Side-chain swaps in a minibinder against peroxiredoxin

The target is a peroxiredoxin from Pseudomonadota.

Target sequence: MPTKLVVLLANTDPDRPIEVGAPLFQAAVAASMDCEVDVVLTGAPGILMKKGVAEALVLKADSGKTAYDFIKMAKKAGARFLLCAATADLHGLGPDDLIPECDGLAAVTEYVADLMDDNCRVLTF

Starting binder sequence: SIVIDTFTGRIDENIIFTIDIKSKDIKSAKKLAKLYKSAYEAVAEEDDDPDFLAAFFKDNPVELEGEGNTLRVRQKVN

All structures and binding outcomes here are computed predictions, with no experiment behind them.

The first variant carries Asp49Thr, at a binder loop position that makes no steady contact with the target. Predicted affinity decreases sharply, so the starting design remains the parent, the best design so far and the basis for the next swap. The variant cannot be placed on the target with confidence. The contacts do not explain this, though the loop may depend on aspartate's charge or backbone preferences.

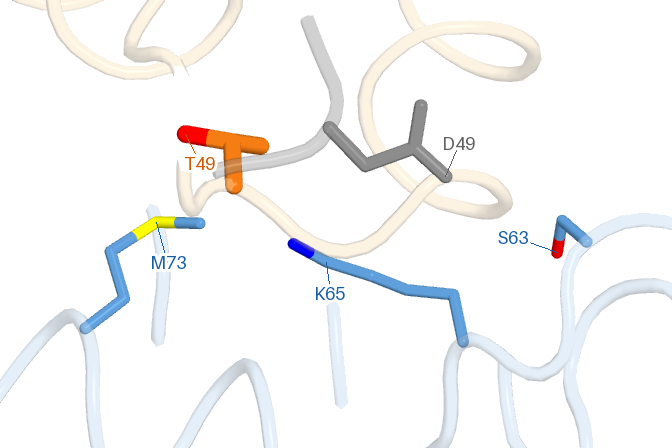
Asp49Thr is overlaid on the parent's pose, with the old side chain gray, the new one orange, and target Ser63, Lys65 and Met73 blue. Dashes in these pictures mark polar contacts in a single prediction; the discussion ignores those that don't recur across predictions.

Val43Trp + Asn60Leu changes a first-helix valine that packs against target Phe25, Ala28, Val29 and Met73, and a loop asparagine that touches target Ile18. The pair underperforms in silico and is dropped. No reliable bound arrangement emerges. Tryptophan may be too bulky for the valine's site, but neither swap is tested alone.

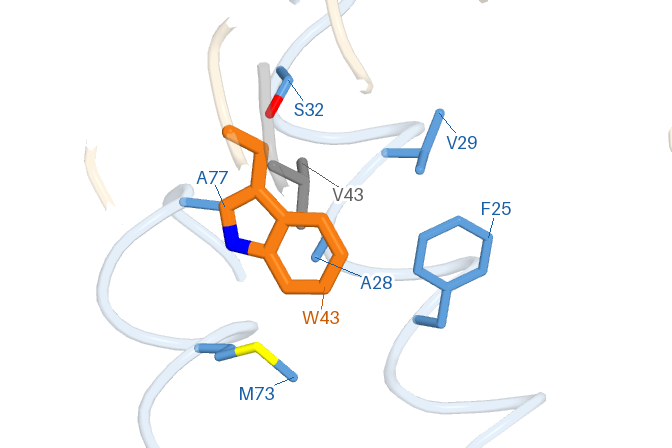
Val43Trp is shown among target Phe25, Ala28, Val29, Ser32, Met73 and Ala77.

Asp59Trp replaces a binder loop residue that forms a salt bridge with target Lys60. Predicted binding is essentially unchanged, and the parent stays. The tryptophan lies against the same lysine, so packing may compensate for the lost charge pair.

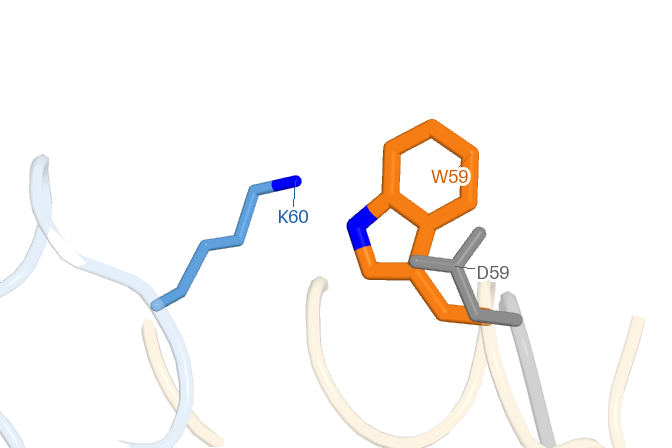
Asp59Trp appears beside target Lys60.

In the binder's first strand, Phe7Val removes a ring that contacts target Leu5, Arg121 and Leu123. Predicted affinity increases, and this variant becomes the parent. Valine keeps only the Leu123 contact, while binder Asp47 gains target Met73 and binder Ala39 loses target Ser32. A small, beta-branched residue may suit this strand better, even though it touches less.

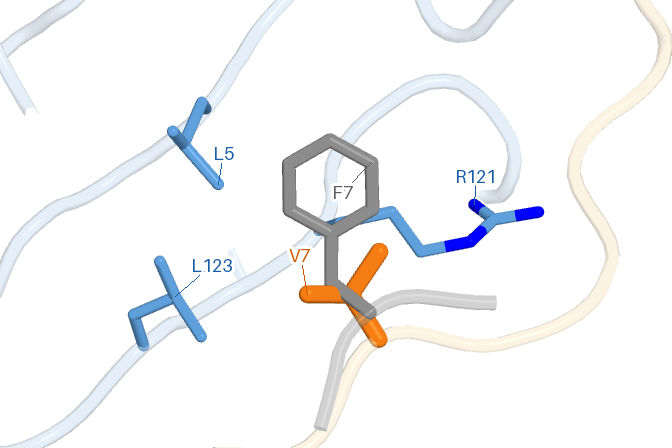
Phe7Val is shown with target Leu5, Arg121 and Leu123.

Val77Leu lengthens a loop residue near the binder's C terminus that has no consistent partner on the target. It outperforms the parent in silico and is carried forward. Leucine reaches target Ile18, Glu19 and Ala22, probably because its extra length spans a gap to that helix. Among other shifts, binder Ile15 now touches target Glu19 and binder Phe17 gains target Pro23, while binder Ile16 leaves target Ile18.

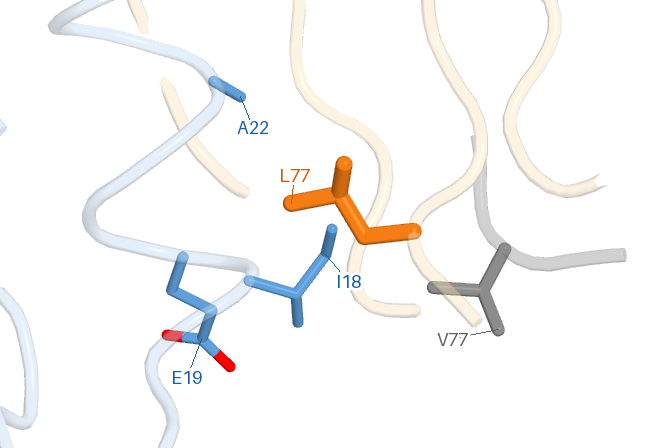
Val77Leu is drawn with target Ile18, Glu19 and Ala22.

Asp5Glu + Ala42Lys alters a first-strand residue with a backbone hydrogen bond to target Arg121 and a first-helix residue with no stable target contact. Predicted binding stays about level, and neither swap is kept. The hydrogen bond persists, as expected of a backbone interaction, and the new lysine finds no lasting partner.

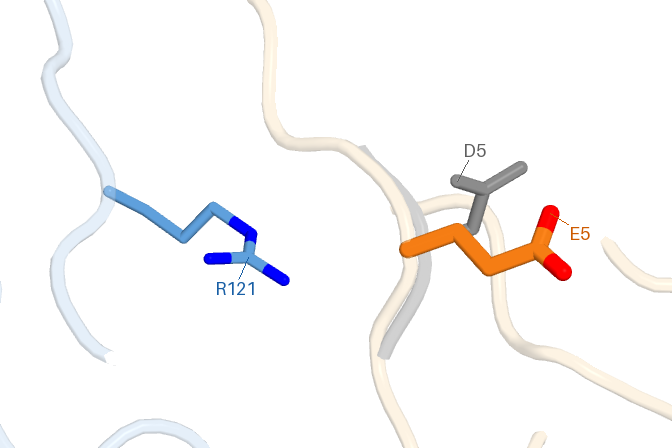
Asp5Glu appears beside target Arg121.

Leu53Trp enlarges a residue in the binder's second helix that rests on target Met73. Predicted affinity hardly moves, so leucine stays. Tryptophan touches target Phe70 as well as Met73, which suggests that extra contact here is not enough to improve the interface.

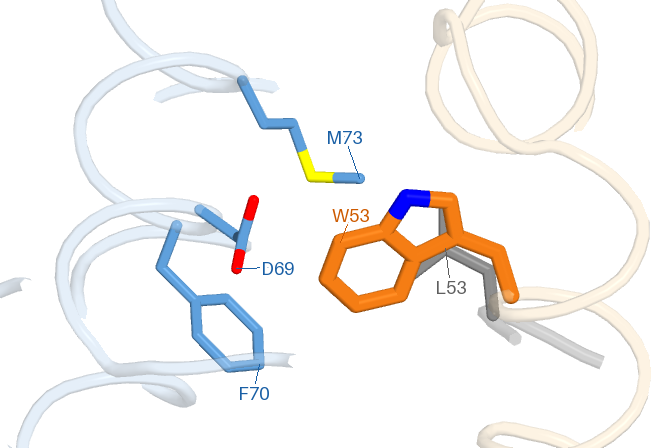
Leu53Trp is shown with target Asp69, Phe70 and Met73.

In the first helix, Tyr40Val replaces a ring that leans on target Phe25. The variant performs much like the parent in silico and is set aside. Valine holds on to Phe25 and adds target Val29, so an aromatic ring seems dispensable here.

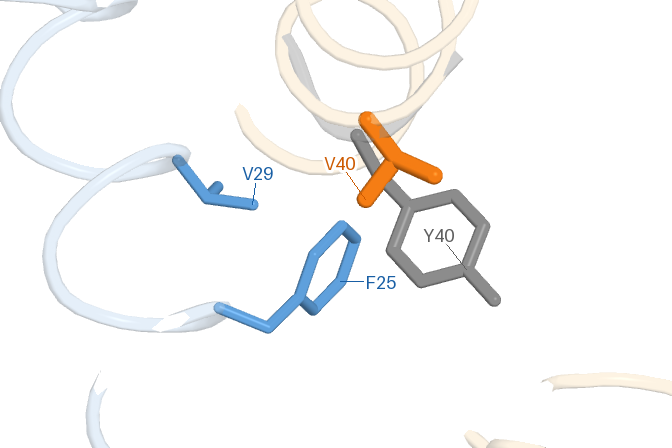
Tyr40Val is drawn with target Phe25 and Val29.

Ile15Glu puts a charge in the binder's second strand, where isoleucine lies against target Glu19. Predicted binding is improved, making this the new parent. The glutamate forms a salt bridge with target Arg16, and binder Asn60 regains contact with target Ile18. The new attraction plausibly outweighs repulsion from nearby Glu19.

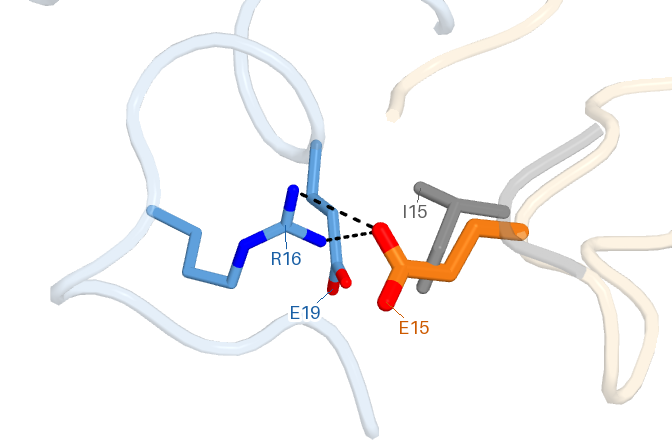
Ile15Glu appears with target Arg16 and Glu19.

Tyr40Phe + Val73Ile removes the hydroxyl from the ring against target Phe25 and enlarges a fourth-strand residue that only grazes target Gln26. Predicted affinity increases, and both swaps join the parent. Each new residue touches what the old one did, so the contacts leave the gain unexplained, and neither swap can be credited alone.

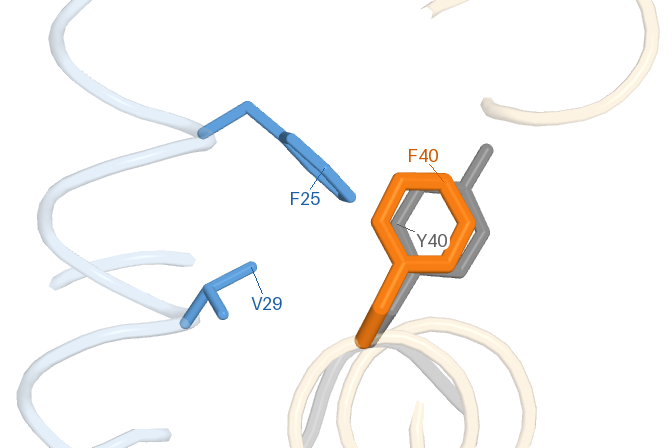
Tyr40Phe is shown with target Phe25 and Val29.

Asp5Gln neutralizes the binder residue that makes a backbone hydrogen bond to target Arg121. With predicted binding effectively unchanged, the parent is retained. The bond survives with glutamine as it does with glutamate, suggesting that side-chain charge matters little here.

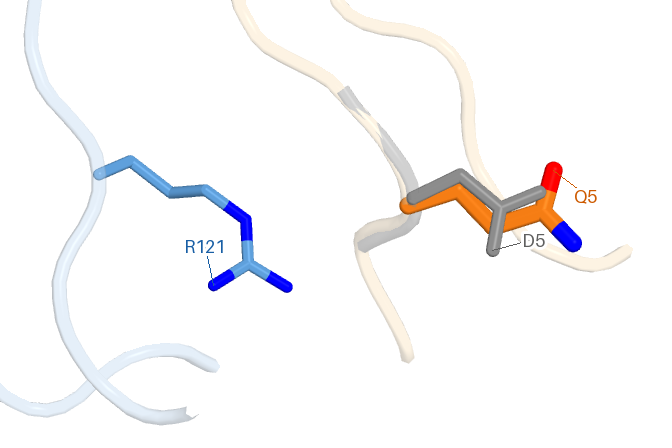
Asp5Gln is drawn beside target Arg121.

Ala42Gln places a longer, polar side chain at a first-helix position that does not engage the target. The computed result is about the same, and alanine stays. Glutamine also makes no steady contact, probably because this position faces away from the interface.

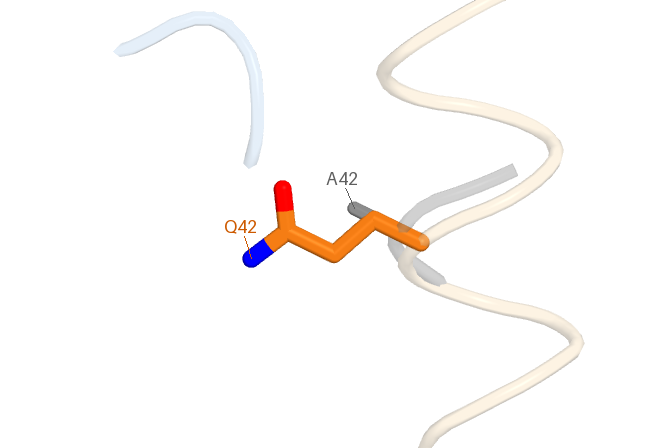
Ala42Gln is shown with no target residue near enough to draw.

Asp47Ser shortens a binder loop residue that, in the current parent, just brushes target Met73. Predicted affinity holds steady, and the swap is not adopted. Serine has no persistent target contact, so that light touch probably contributes little.

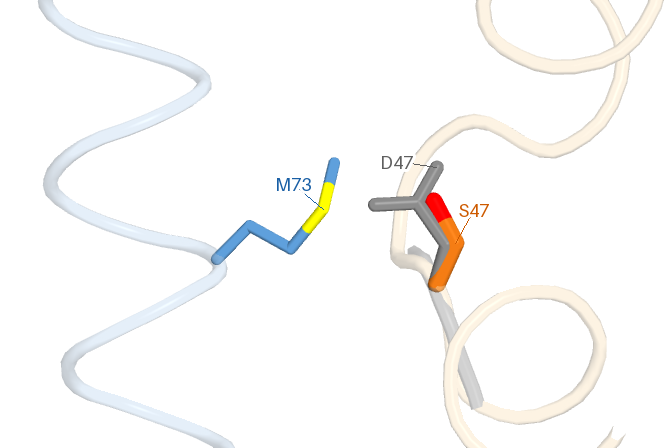
Asp47Ser appears with target Met73.

Gln75Trp + Leu77Phe introduces two aromatic rings. Binder Gln75, in the fourth strand, lightly touches target Ala22, while binder Leu77 sits against target Ile18, Glu19 and Ala22. Predicted binding is greatly reduced, and the parent stands. Both rings contact Ala22, and phenylalanine keeps Ile18 but loses Glu19. Farther away, the salt bridges from binder Asp48 to target Lys76 and from binder Asp59 to target Lys60 disappear, although binder Asp47 gains one with target Lys65. The added bulk may shift the binder's seating, but either swap could be responsible.

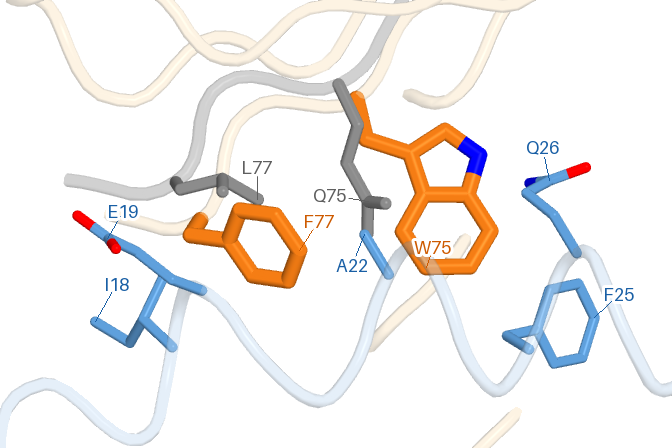
Gln75Trp + Leu77Phe is shown with target Ile18, Glu19, Ala22, Phe25 and Gln26.

Asp5Glu + Leu32Glu revisits the strand residue bonded to target Arg121 and changes a first-helix leucine that skims target Met33. The variant roughly ties with the parent in silico and is not kept. The Arg121 bond remains, and binder Glu32 hydrogen-bonds to the backbone of target Met1. However, binder Ile2 loses its hold on Met1 and binder Leu35 leaves Met33, so gains and losses may cancel.

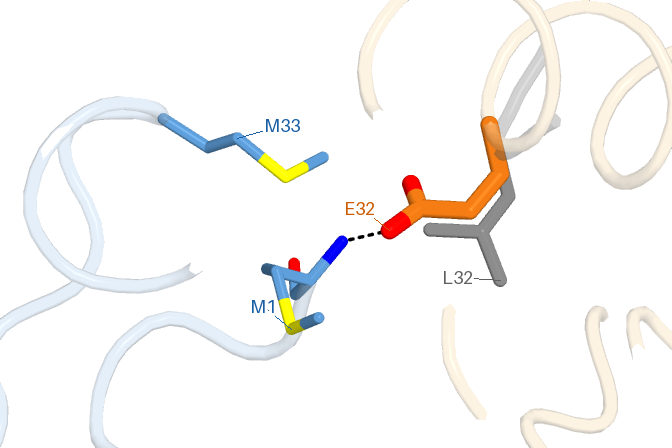
Leu32Glu is drawn with target Met1 and Met33.

Phe17Tyr adds a hydroxyl to a second-strand ring nestled among target Ala22, Pro23, Gln26 and Phe125. Predicted affinity decreases steeply, and phenylalanine is retained. Tyrosine touches the same residues, so lost contacts are not the explanation. A likely cost is burying a polar group where it has little room or no good hydrogen-bond partner.

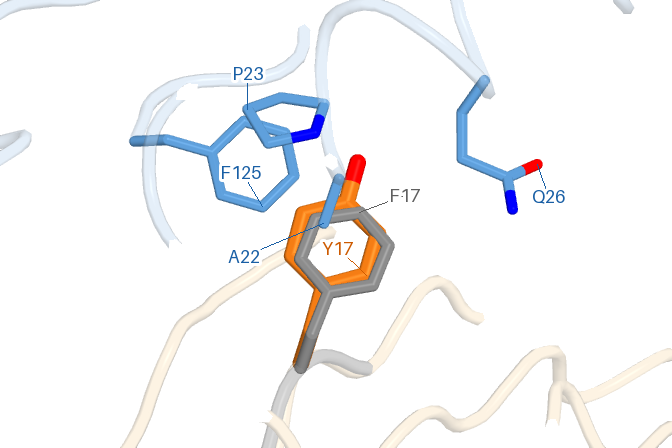
Phe17Tyr appears among target Ala22, Pro23, Gln26 and Phe125.

In the second helix, Phe57Leu trims a side chain that meets target Phe25. Predicted binding is about the same, so the parent carries on. Leucine preserves the contact, implying that a nonpolar side chain can serve here without a ring.

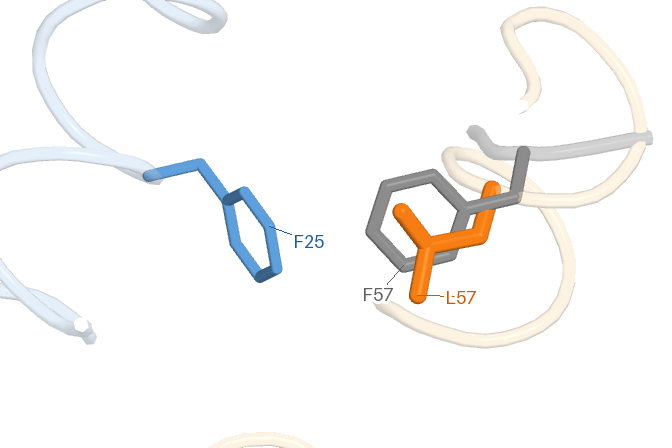
Phe57Leu is shown beside target Phe25.

Ile4Val + Phe17Arg changes a loop residue that touches target Pro2 and makes a backbone hydrogen bond to target Arg121, along with the ring among target Ala22, Pro23, Gln26 and Phe125. This variant underperforms by a wide margin in silico and is discarded. Arginine keeps only Phe125, and valine moves both its packing and its hydrogen bond to target Thr3. A charge in a largely nonpolar pocket is a plausible cause, consistent with the tyrosine result, though Ile4Val may contribute.

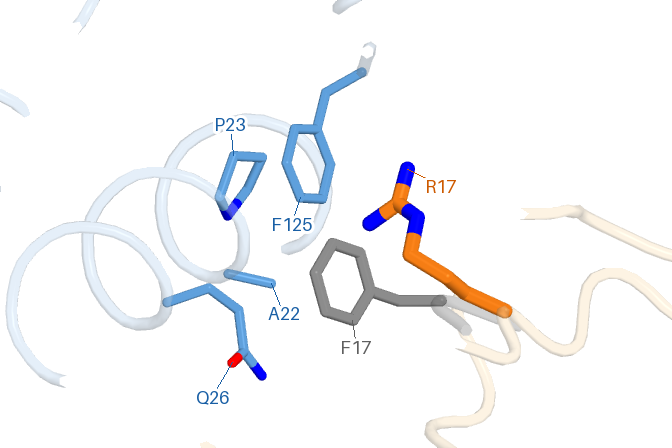
Phe17Arg is drawn with target Ala22, Pro23, Gln26 and Phe125.

The best design overall carries Phe7Val + Ile15Glu + Tyr40Phe + Val73Ile + Val77Leu. It far outperforms the starting design in silico, and its interface is predicted with confidence.

Final binder sequence: SIVIDTVTGRIDENEIFTIDIKSKDIKSAKKLAKLYKSAFEAVAEEDDDPDFLAAFFKDNPVELEGEGNTLRIRQKLN

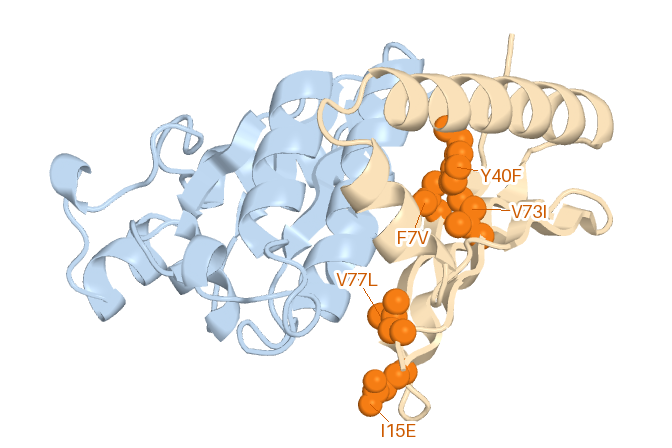
The final complex shows the target in pale blue and the binder in pale orange, with side chains that differ from the start as orange spheres.

Against this target, the predictions favor a mostly nonpolar face with closely fitted side chains. On the binder's strands, they favor phenylalanine at position 17, against target Ala22, Pro23, Gln26 and Phe125, and a compact valine at position 7, against target Leu123. Binder Ile11 and Ile19 also cover target Phe125, while leucine at binder position 77 reaches target Ile18, Glu19 and Ala22. From the binder's helices, Phe40, Val43, Leu53 and Phe57 surround target Phe25, and Phe52 and Phe56 cover target Phe70. Binder positions 40, 53 and 57 each tolerate a hydrophobic residue of a different size.

Polar contacts complete the modelled interface. Binder positions 4 and 5 make backbone hydrogen bonds to target Arg121, binder Tyr36 bonds to target Gln26, and binder Asp48, Asp49 and Asp59 pair with target Lys76, Lys65 and Lys60, respectively. The predictions favor aspartate over threonine at binder position 49 and glutamate over isoleucine at 15, near target Arg16, but are indifferent to the swaps tried at 5, 42, 47 and 59. They argue against adding polarity at binder position 17 and, on the less certain evidence of paired swaps, against large aromatic rings at 43, 75 and 77.